Biochemist: A tyrosine sits among the strands of this site, with a phenylalanine and a glutamine nearby. The target is an FHA domain-containing protein from Corallincola.

Target sequence: MAIRAYSIGRSAHNDIVVNDASVSGRHAELVQAADGRLYLSDCQSTNGSFVDNNGQWQPLVQSFIEPQQTLRLGNITITAQQLLQQLNGSGPKRHPGTGEVYS

Starting nanobody: QVQLVESGGGLVQAGGSLRLSCAASGYTSSFSTVGWFRQAPGKEREGVAAMFVGVGEILYADSVKGRFTISRDKGKNTVYLQMDSLKPEDTATYYCAAWFYRGGRVTPLQWGQGTQVTVSS

Backbone model:
């Protein structure tokens, strides 16, 4: 398994788009490690990134997270698993050289 | 402003070795995380090695495990990729990428410009 890095944010230029006014244009970066673990880094977002810990939001700067762990990006509540599903479910990005569409 | 500069690429025969270097300049804070990615023409960019300095972990992609080794010079903000037993499939542009600590936060992911590695049969 290879290591993959994805950008997350409101801007359409991100790999994972979260289209909400509370989410920064480039809000966070998600790395899927070769062992399948997820590593989330906040890109100095305006409204912050947070993880739920026993009902309390804790600010996230940079940390390994679990796929089912509840996150908050700005005001948007979502899991890392759901973020990755948006990458797959919004139509796979494709290379132009192989006839694939990139967006 | 942090700039990452890769070096050490070149042409090598299959079975050979290369050592890539990545130096950070214009900034003196430490790596939070640093890794090596590669991209061949017509393929997706893929990470091959990463060092998560804050948690003390090193991870490799399955395709390079046992052949590539990531390391760093303590205190110099230089990271290396030792590539042994090279195969033609390793031919790619190699990029380093890093997050740096900045105050109580980290920078956005910073990318180098890349260095070419070509492995001939």
């Amino acid at each position: 398994m290879a290591i993959r890095a994805y950008s997350i944010g409101r801007s359409a230029h991100n790999d994972i788009v979260v289209n909400d006014a509370s989410v920064s244009g480039r809000h966070a970066e998600l790395v899927q490690a070769a062992d399948g673990r997820l590593y989330l880094s906040d890109c100095q977002s305006t409204n912050g990134s947070f993880v739920d810990n026993n009902g309390q939001w804790q600010p996230l700067v940079q940390s390994f997270i679990e796929p089912q762990q509840t996150l908050r990006l700005g005001n948007i509540t979502i899991t890392a698993q759901q973020l990755l599903q948006q990458l797959n479910g919004s139509g796979p990005k494709r290379h132009p050289g192989t006839g694939e569409v990139y967006s | 402003q942090v700039q990452l500069v890769e070096s050490g690429g070149g042409l090598v025969q299959a079975g050979g070795s290369l050592r890539l270097s990545c130096a950070a300049s214009g900034y003196t804070s430490s790596f939070s995380t640093v890794g090596w990615f590669r991209q061949a023409p017509g393929k997706e960019r893929e990470g091959v090695a990463a060092m998560f300095v804050g948690v003390g972990e090193i991870l490799y992609a399955d395709s390079v495990k046992g052949r590539f080794t990531i390391s760093r010079d303590k205190g110099k903000n230089t990271v290396y990729l030792q590539m042994d037993s090279l195969k033609p499939e390793d031919t790619a542009t190699y990029y380093c990428a890093a997050w740096f600590y900045r105050g109580g936060r980290v920078t956005p992911l910073q990318w180098g410009q890349g260095t070419q590695v070509t492995v001939s049969s």

How do they meet?

Structural biologist: Every structure and binding effect here is computed, not measured. Numbering runs sequentially along each chain, without an antibody scheme. The binder's CDR2 covers target Tyr39 and Phe64, CDR1 reaches target Gln62, and CDR3 extends from the strands to the loop around target Gln44. The framework lies against the target's N-terminus.

Biochemist: Call the best design so far the reference. Would ordering S32D give me a better binder?

Structural biologist: No, a far worse one is predicted. Ser32 in CDR1 hydrogen-bonds to target Gln62, whereas the aspartate mutant has no reliable placement. A negative charge may be unwelcome here.

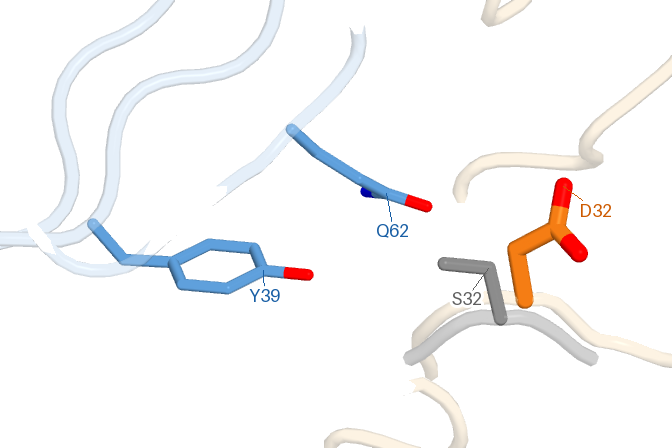
S32D beside target Tyr39 and Gln62, with the old side chain gray, the new one orange and target residues blue. Throughout, dashed lines are the polar contacts of just the one model drawn; some don't hold up in repeat predictions, and the text doesn't count them.

Biochemist: What happens to binding with W99Y?

Structural biologist: Predicted binding gets much weaker. Trp99 in CDR3 hydrogen-bonds to target Glu29 and lies across the strands. Tyrosine keeps that bond but loses target Val31 and Tyr39, so the smaller ring probably sacrifices packing without compensation.

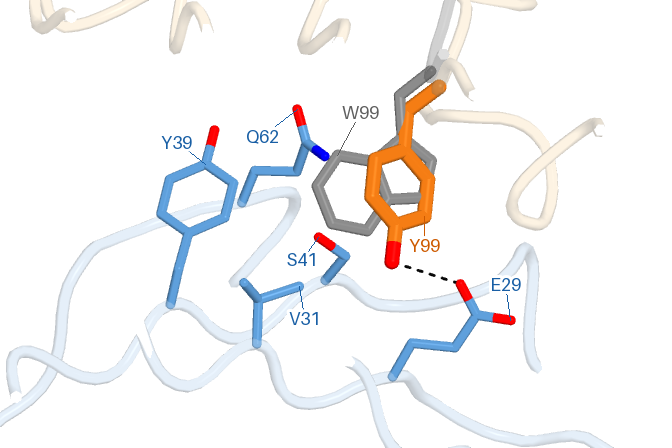
W99Y among target Glu29, Val31, Tyr39, Ser41 and Gln62.

Biochemist: Does W99Q compromise recognition of the target?

Structural biologist: No, modelled recognition improves. Glutamine gives up the ring's packing and its bond to target Glu29, but hydrogen-bonds to target Ser41 and Gln62. Its flexible amide seems to suit those polar partners. CDR2 also gains packing, although binder Thr33 and Val106 lose bonds to target Tyr39 and Gln44, respectively. This mutant becomes the reference.

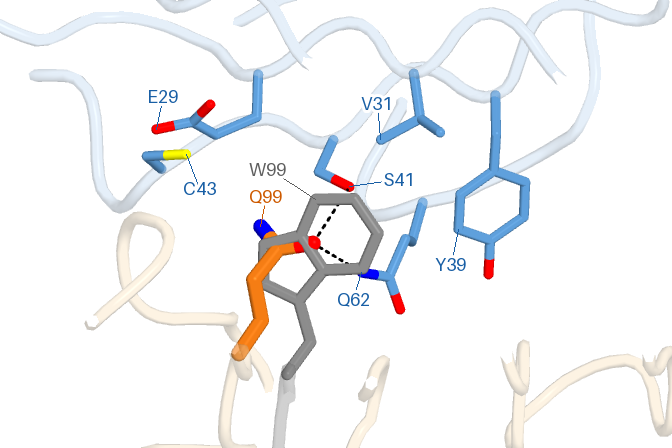
W99Q with target Glu29, Tyr39, Ser41 and Gln62.

Biochemist: Would V106N give me a better binder than I have now?

Structural biologist: No, an equivalent one is expected. Val106 in CDR3 rests against target Gln62. Asparagine hydrogen-bonds to that residue and to the backbone of target Asp42 and Val61, but binder Ser32 and Thr33 lose their bonds to target Gln62. The changes may cancel, and valine stays.

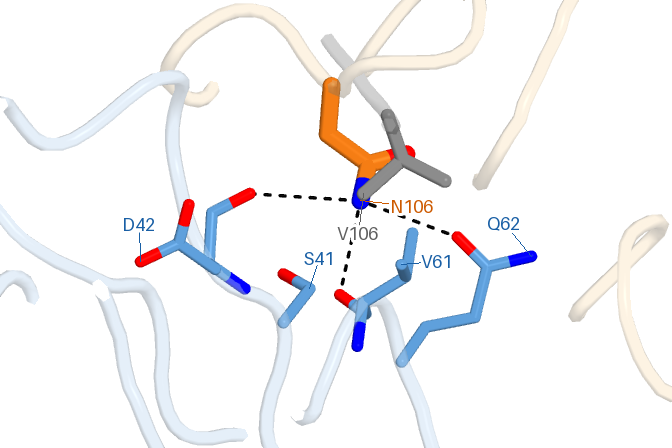
V106N near target Ser41, Asp42, Val61 and Gln62.

Biochemist: What happens if we go with R102N and R105H?

Structural biologist: Predicted binding is roughly unchanged, so neither is kept. In CDR3, Asn102 hydrogen-bonds to target Gln44, which arginine only grazes. His105 still leans on that glutamine but loses the salt bridge to target Asp42 and the bond to target Ser45's backbone. The gain perhaps offsets the losses.

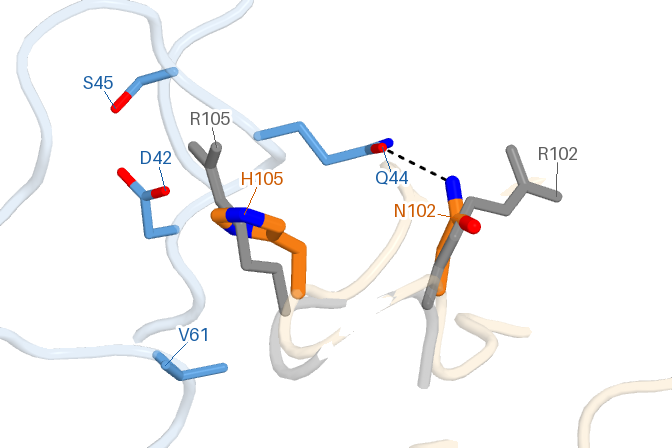
R102N and R105H with target Asp42, Gln44 and Ser45.

Biochemist: Do V106Y and P108I compromise recognition?

Structural biologist: Yes, severely, in the prediction. Binder Val106 and Pro108 normally sit against target Gln62 and Cys43, respectively, and this mutant cannot be placed with confidence. Added bulk or the loss of proline's rigidity might disturb CDR3, but I cannot separate the edits.

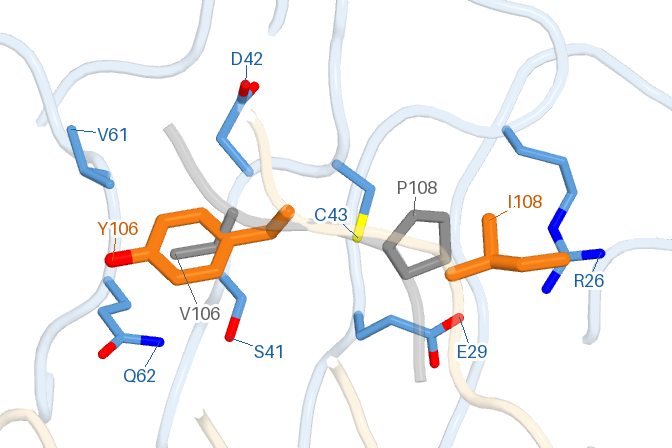
V106Y and P108I near target Arg26, Cys43, Val61 and Gln62.

Biochemist: Would ordering T33Y with T107Y get me a better binder?

Structural biologist: No, the computed result is far worse. In CDR1, Tyr33 trades threonine's hydrogen bond to target Gln62 for packing on target Val31. In CDR3, Tyr107 turns a glancing contact with target Gln44 into a hydrogen bond. Meanwhile, binder Gln99 switches from target Gln62 to Glu29 and CDR2 loses some packing, suggesting that the extra bulk unsettles its neighbours.

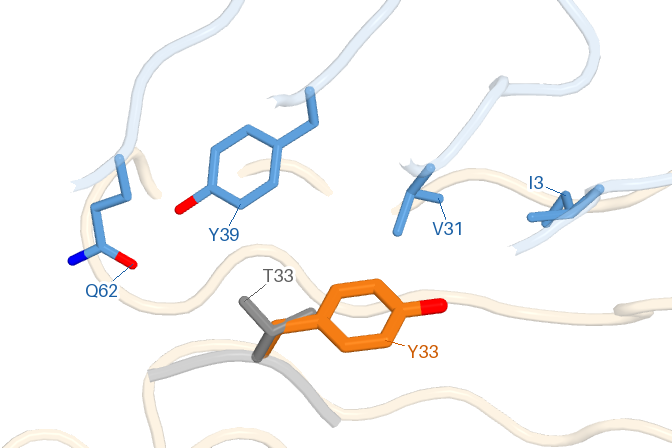
T33Y with target Ile3, Val31, Tyr39 and Gln62.

Biochemist: How does binding respond to F52H plus G104E?

Structural biologist: It is predicted to weaken greatly. Phe52 in CDR2 covers target Val31, Tyr39 and Phe64, while Gly104 in CDR3 just brushes target Val61. No dependable arrangement emerges for the mutant. A polar ring on that hydrophobic patch could be responsible, as could the new charge.

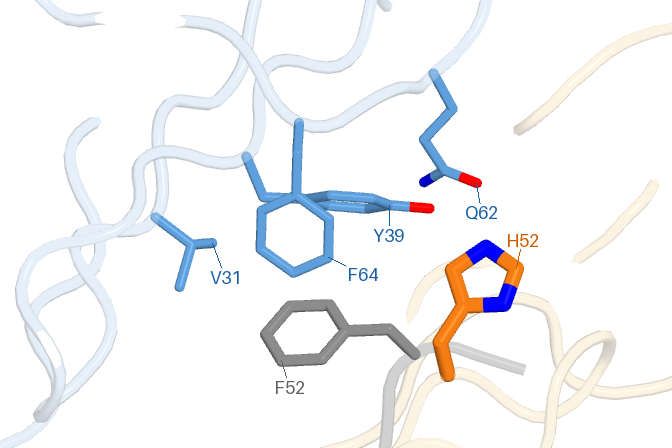
F52H, overlaid on the reference's pose, with target Val31, Tyr39, Gln62 and Phe64.

Biochemist: Is recognition compromised by F52W with Q99H?

Structural biologist: Yes, modelled recognition suffers badly. The edits enlarge the binder's ring over the hydrophobic patch and replace the amide that bonds to target Ser41 and Gln62. Crowding is plausible, but the mutant's position is too uncertain to read new contacts.

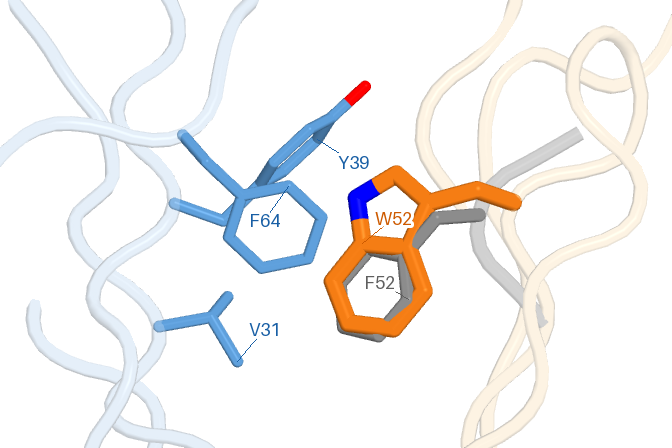
F52W, superimposed on the reference's pose, with target Val31, Tyr39 and Phe64.

Biochemist: Would G54L and L109M make a better binder?

Structural biologist: Yes, a better one is predicted, and both join the reference. Gly54 in CDR2 has no consistent partner, whereas leucine packs against target Gln62. In CDR3, Met109 still touches target Glu29, but its backbone hydrogen bond moves from there to target Arg26. Binder Val106 gains a backbone bond to target Gln44, while binder Arg105 loses its salt bridge. The added packing may help, though neither edit is tested alone.

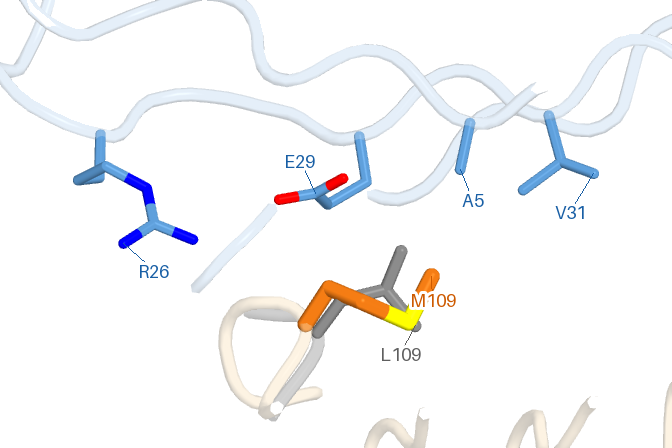
L109M with target Ala5, Arg26, Glu29 and Val31.

Biochemist: What happens to binding with S32G?

Structural biologist: Nothing much, by the prediction, so serine stays. Binder Ser32 now only skims target Gln62, and glycine does likewise. The hydroxyl apparently contributes little in this reference.

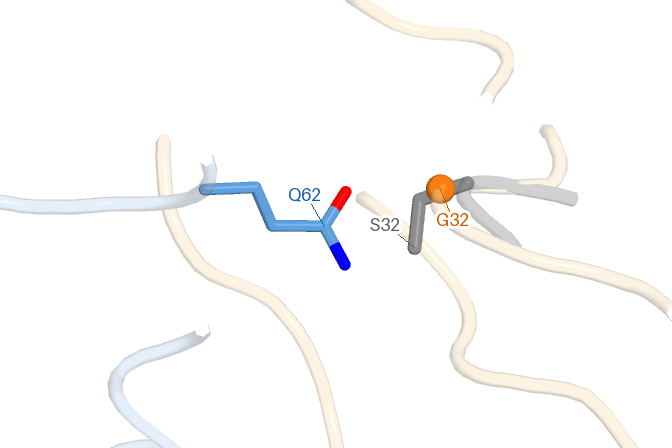
S32G beside target Gln62.

Biochemist: Do G104S and V106Q compromise recognition?

Structural biologist: Yes, predicted recognition is worse. Binder Ser104, like glycine, hardly reaches target Val61. Binder Gln106 still lies against target Gln62 but loses the backbone bond to target Gln44, and binder Thr33 and Gln99 lose their bonds to target Gln62. Those losses seem to outweigh gains that include binder Arg105's restored salt bridge.

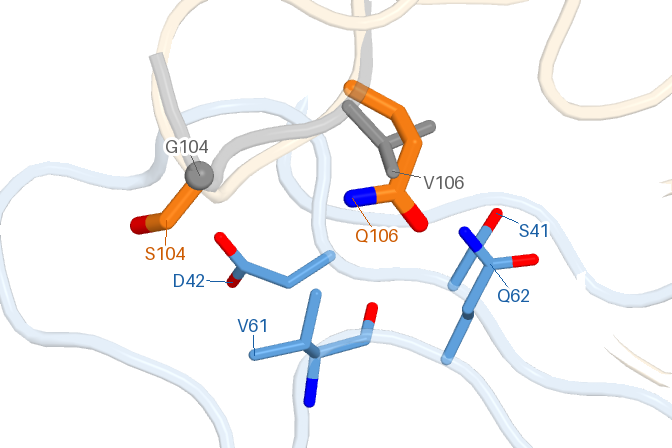
G104S and V106Q near target Ser41, Asp42, Val61 and Gln62.

Biochemist: Would ordering V53I give me something better?

Structural biologist: No, expect an equivalent binder, so the reference stands. Neither valine nor isoleucine at this CDR2 position makes lasting contact with the target, which probably explains the indifference.

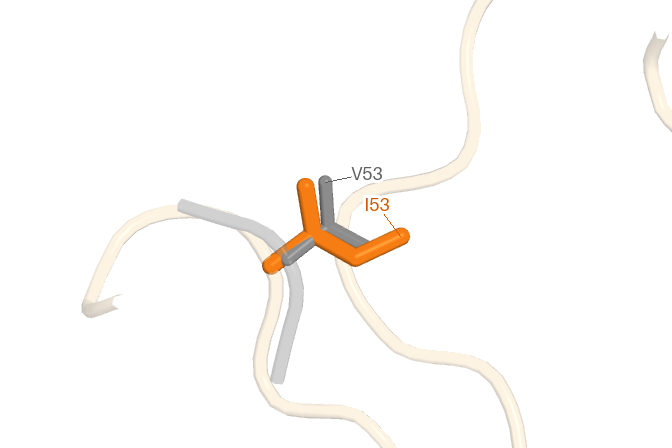
V53I, with no target residue close enough to draw.

Biochemist: What happens if we go with F52E and M109F?

Structural biologist: Computed binding gets far weaker. Binder Glu52 hydrogen-bonds to target Tyr39 and Gln62 but abandons target Val31 and Phe64. Binder Phe109 contacts target Glu29 and Val31 and loses the backbone bond to target Arg26. The nanobody shifts, shedding packing from its Leu54 and Val55. Charge on the hydrophobic patch is a likely cost, though either edit could drive the shift.

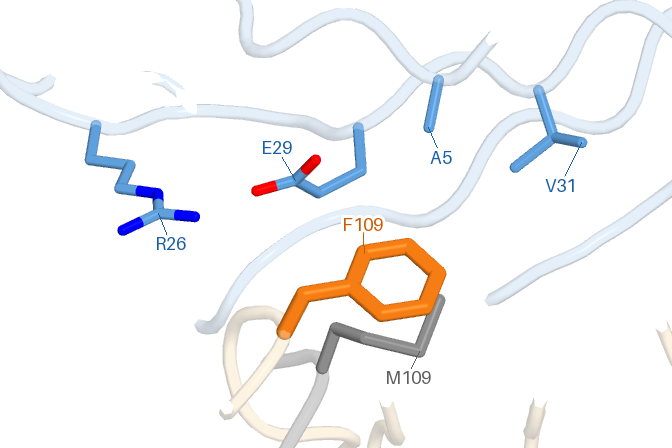
M109F with target Ala5, Arg26, Glu29 and Val31.

Biochemist: Does F52L with T107S compromise recognition?

Structural biologist: No, recognition is predicted to improve, making this the reference. Binder Leu52 keeps target Tyr39 and Phe64 while releasing Val31. Binder Ser107, like threonine, only grazes target Cys43 and Gln44. Elsewhere, binder Leu59 gains packing on target Ile3 and Ala33, and binder Ala61 on target Ala2. Smaller side chains may let the nanobody settle closer, but the credit belongs to the pair.

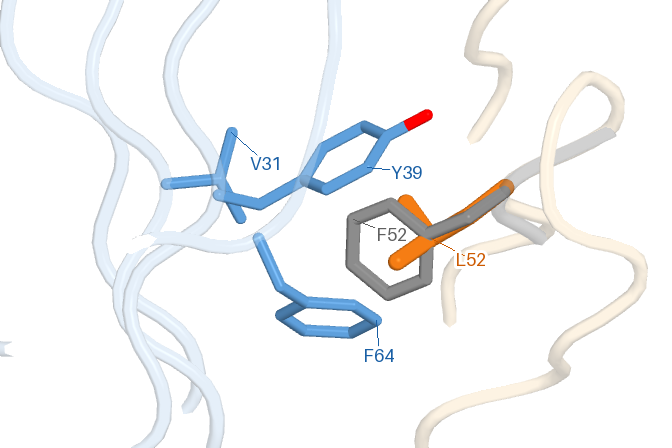
F52L with target Val31, Tyr39 and Phe64.

Biochemist: Would G104A give me a better binder?

Structural biologist: No, it is modelled as equivalent, and glycine stays. Either residue scarcely meets target Val61. Binder Arg102 gains contact with target Gln44 while binder Gln99 loses its bond to target Gln62, possibly an even trade.

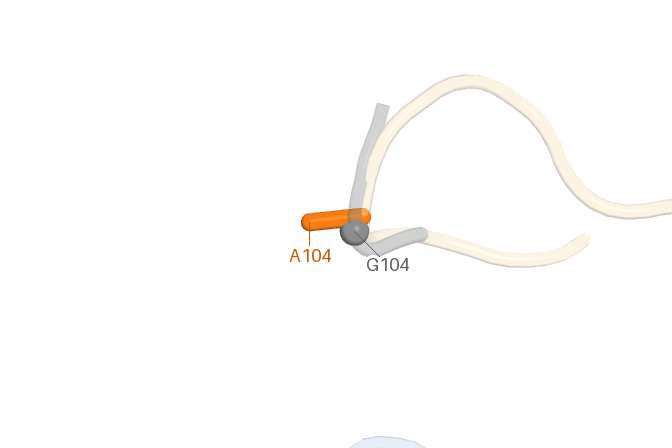
G104A, with no target residue near enough to show.

Biochemist: What becomes of binding with S32Q and T33S?

Structural biologist: It weakens in the prediction. Binder Gln32 remains at the fringe of target Gln62, and both Ser33 and Gln99 in the binder lack the reference's hydrogen bonds to that residue. Threonine's methyl may help orient its hydroxyl, although the paired edits leave that uncertain.

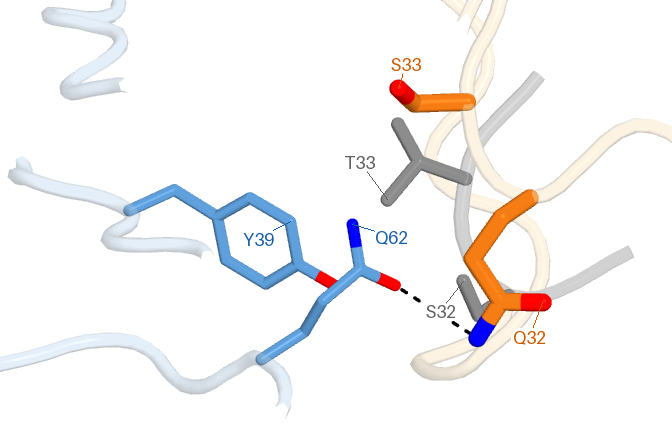
S32Q and T33S near target Tyr39 and Gln62.

Biochemist: Which design comes out best overall?

Structural biologist: The one carrying F52L, G54L, W99Q, T107S and L109M. Its predicted binding is far better than the starting nanobody's, and its interface is modelled with confidence.

Final sequence: QVQLVESGGGLVQAGGSLRLSCAASGYTSSFSTVGWFRQAPGKEREGVAAMLVLVGEILYADSVKGRFTISRDKGKNTVYLQMDSLKPEDTATYYCAAQFYRGGRVSPMQWGQGTQVTVSS

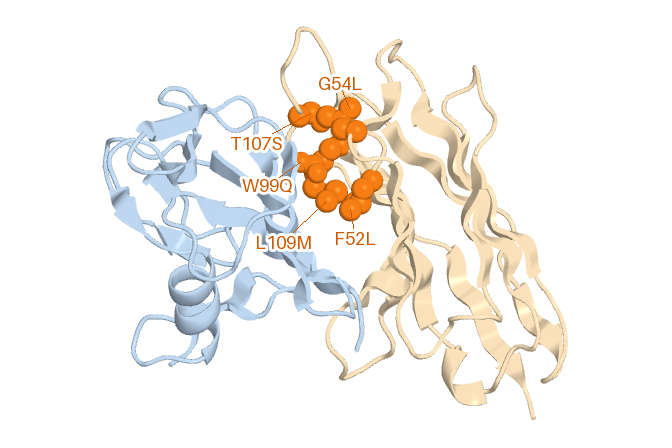
The whole final complex, with the target pale blue, the binder pale orange and side chains that differ from the start as orange spheres.

Biochemist: So what does this target want from a binder?

Structural biologist: The predictions favor hydrophobic cover for target Tyr39 and Phe64, supplied by binder Leu52 and Val55, with binder Glu57 alongside forming a salt bridge to target Arg37. Around target Gln62 they favor modest, neutral polar side chains: binder Thr33 and Gln99 hydrogen-bond to it, while binder Leu54 packs against it. That Gln99, which also bonds to target Ser41, is the only improvement traced to a single edit.

Backbone hydrogen bonds secure the edges, joining binder Gly47 and Asp62 to target Ile3 and Met1, and binder Val106 and Met109 to target Gln44 and Arg26. Extra polar contacts do not guarantee a gain when existing ones are displaced.

In the binder, the predictions argue against aspartate at 32 and tyrosine at 99. Less certainly, since the evidence comes from paired edits, they also disfavor polar, charged or oversized residues at 52 and bulky rings at 33 and 106.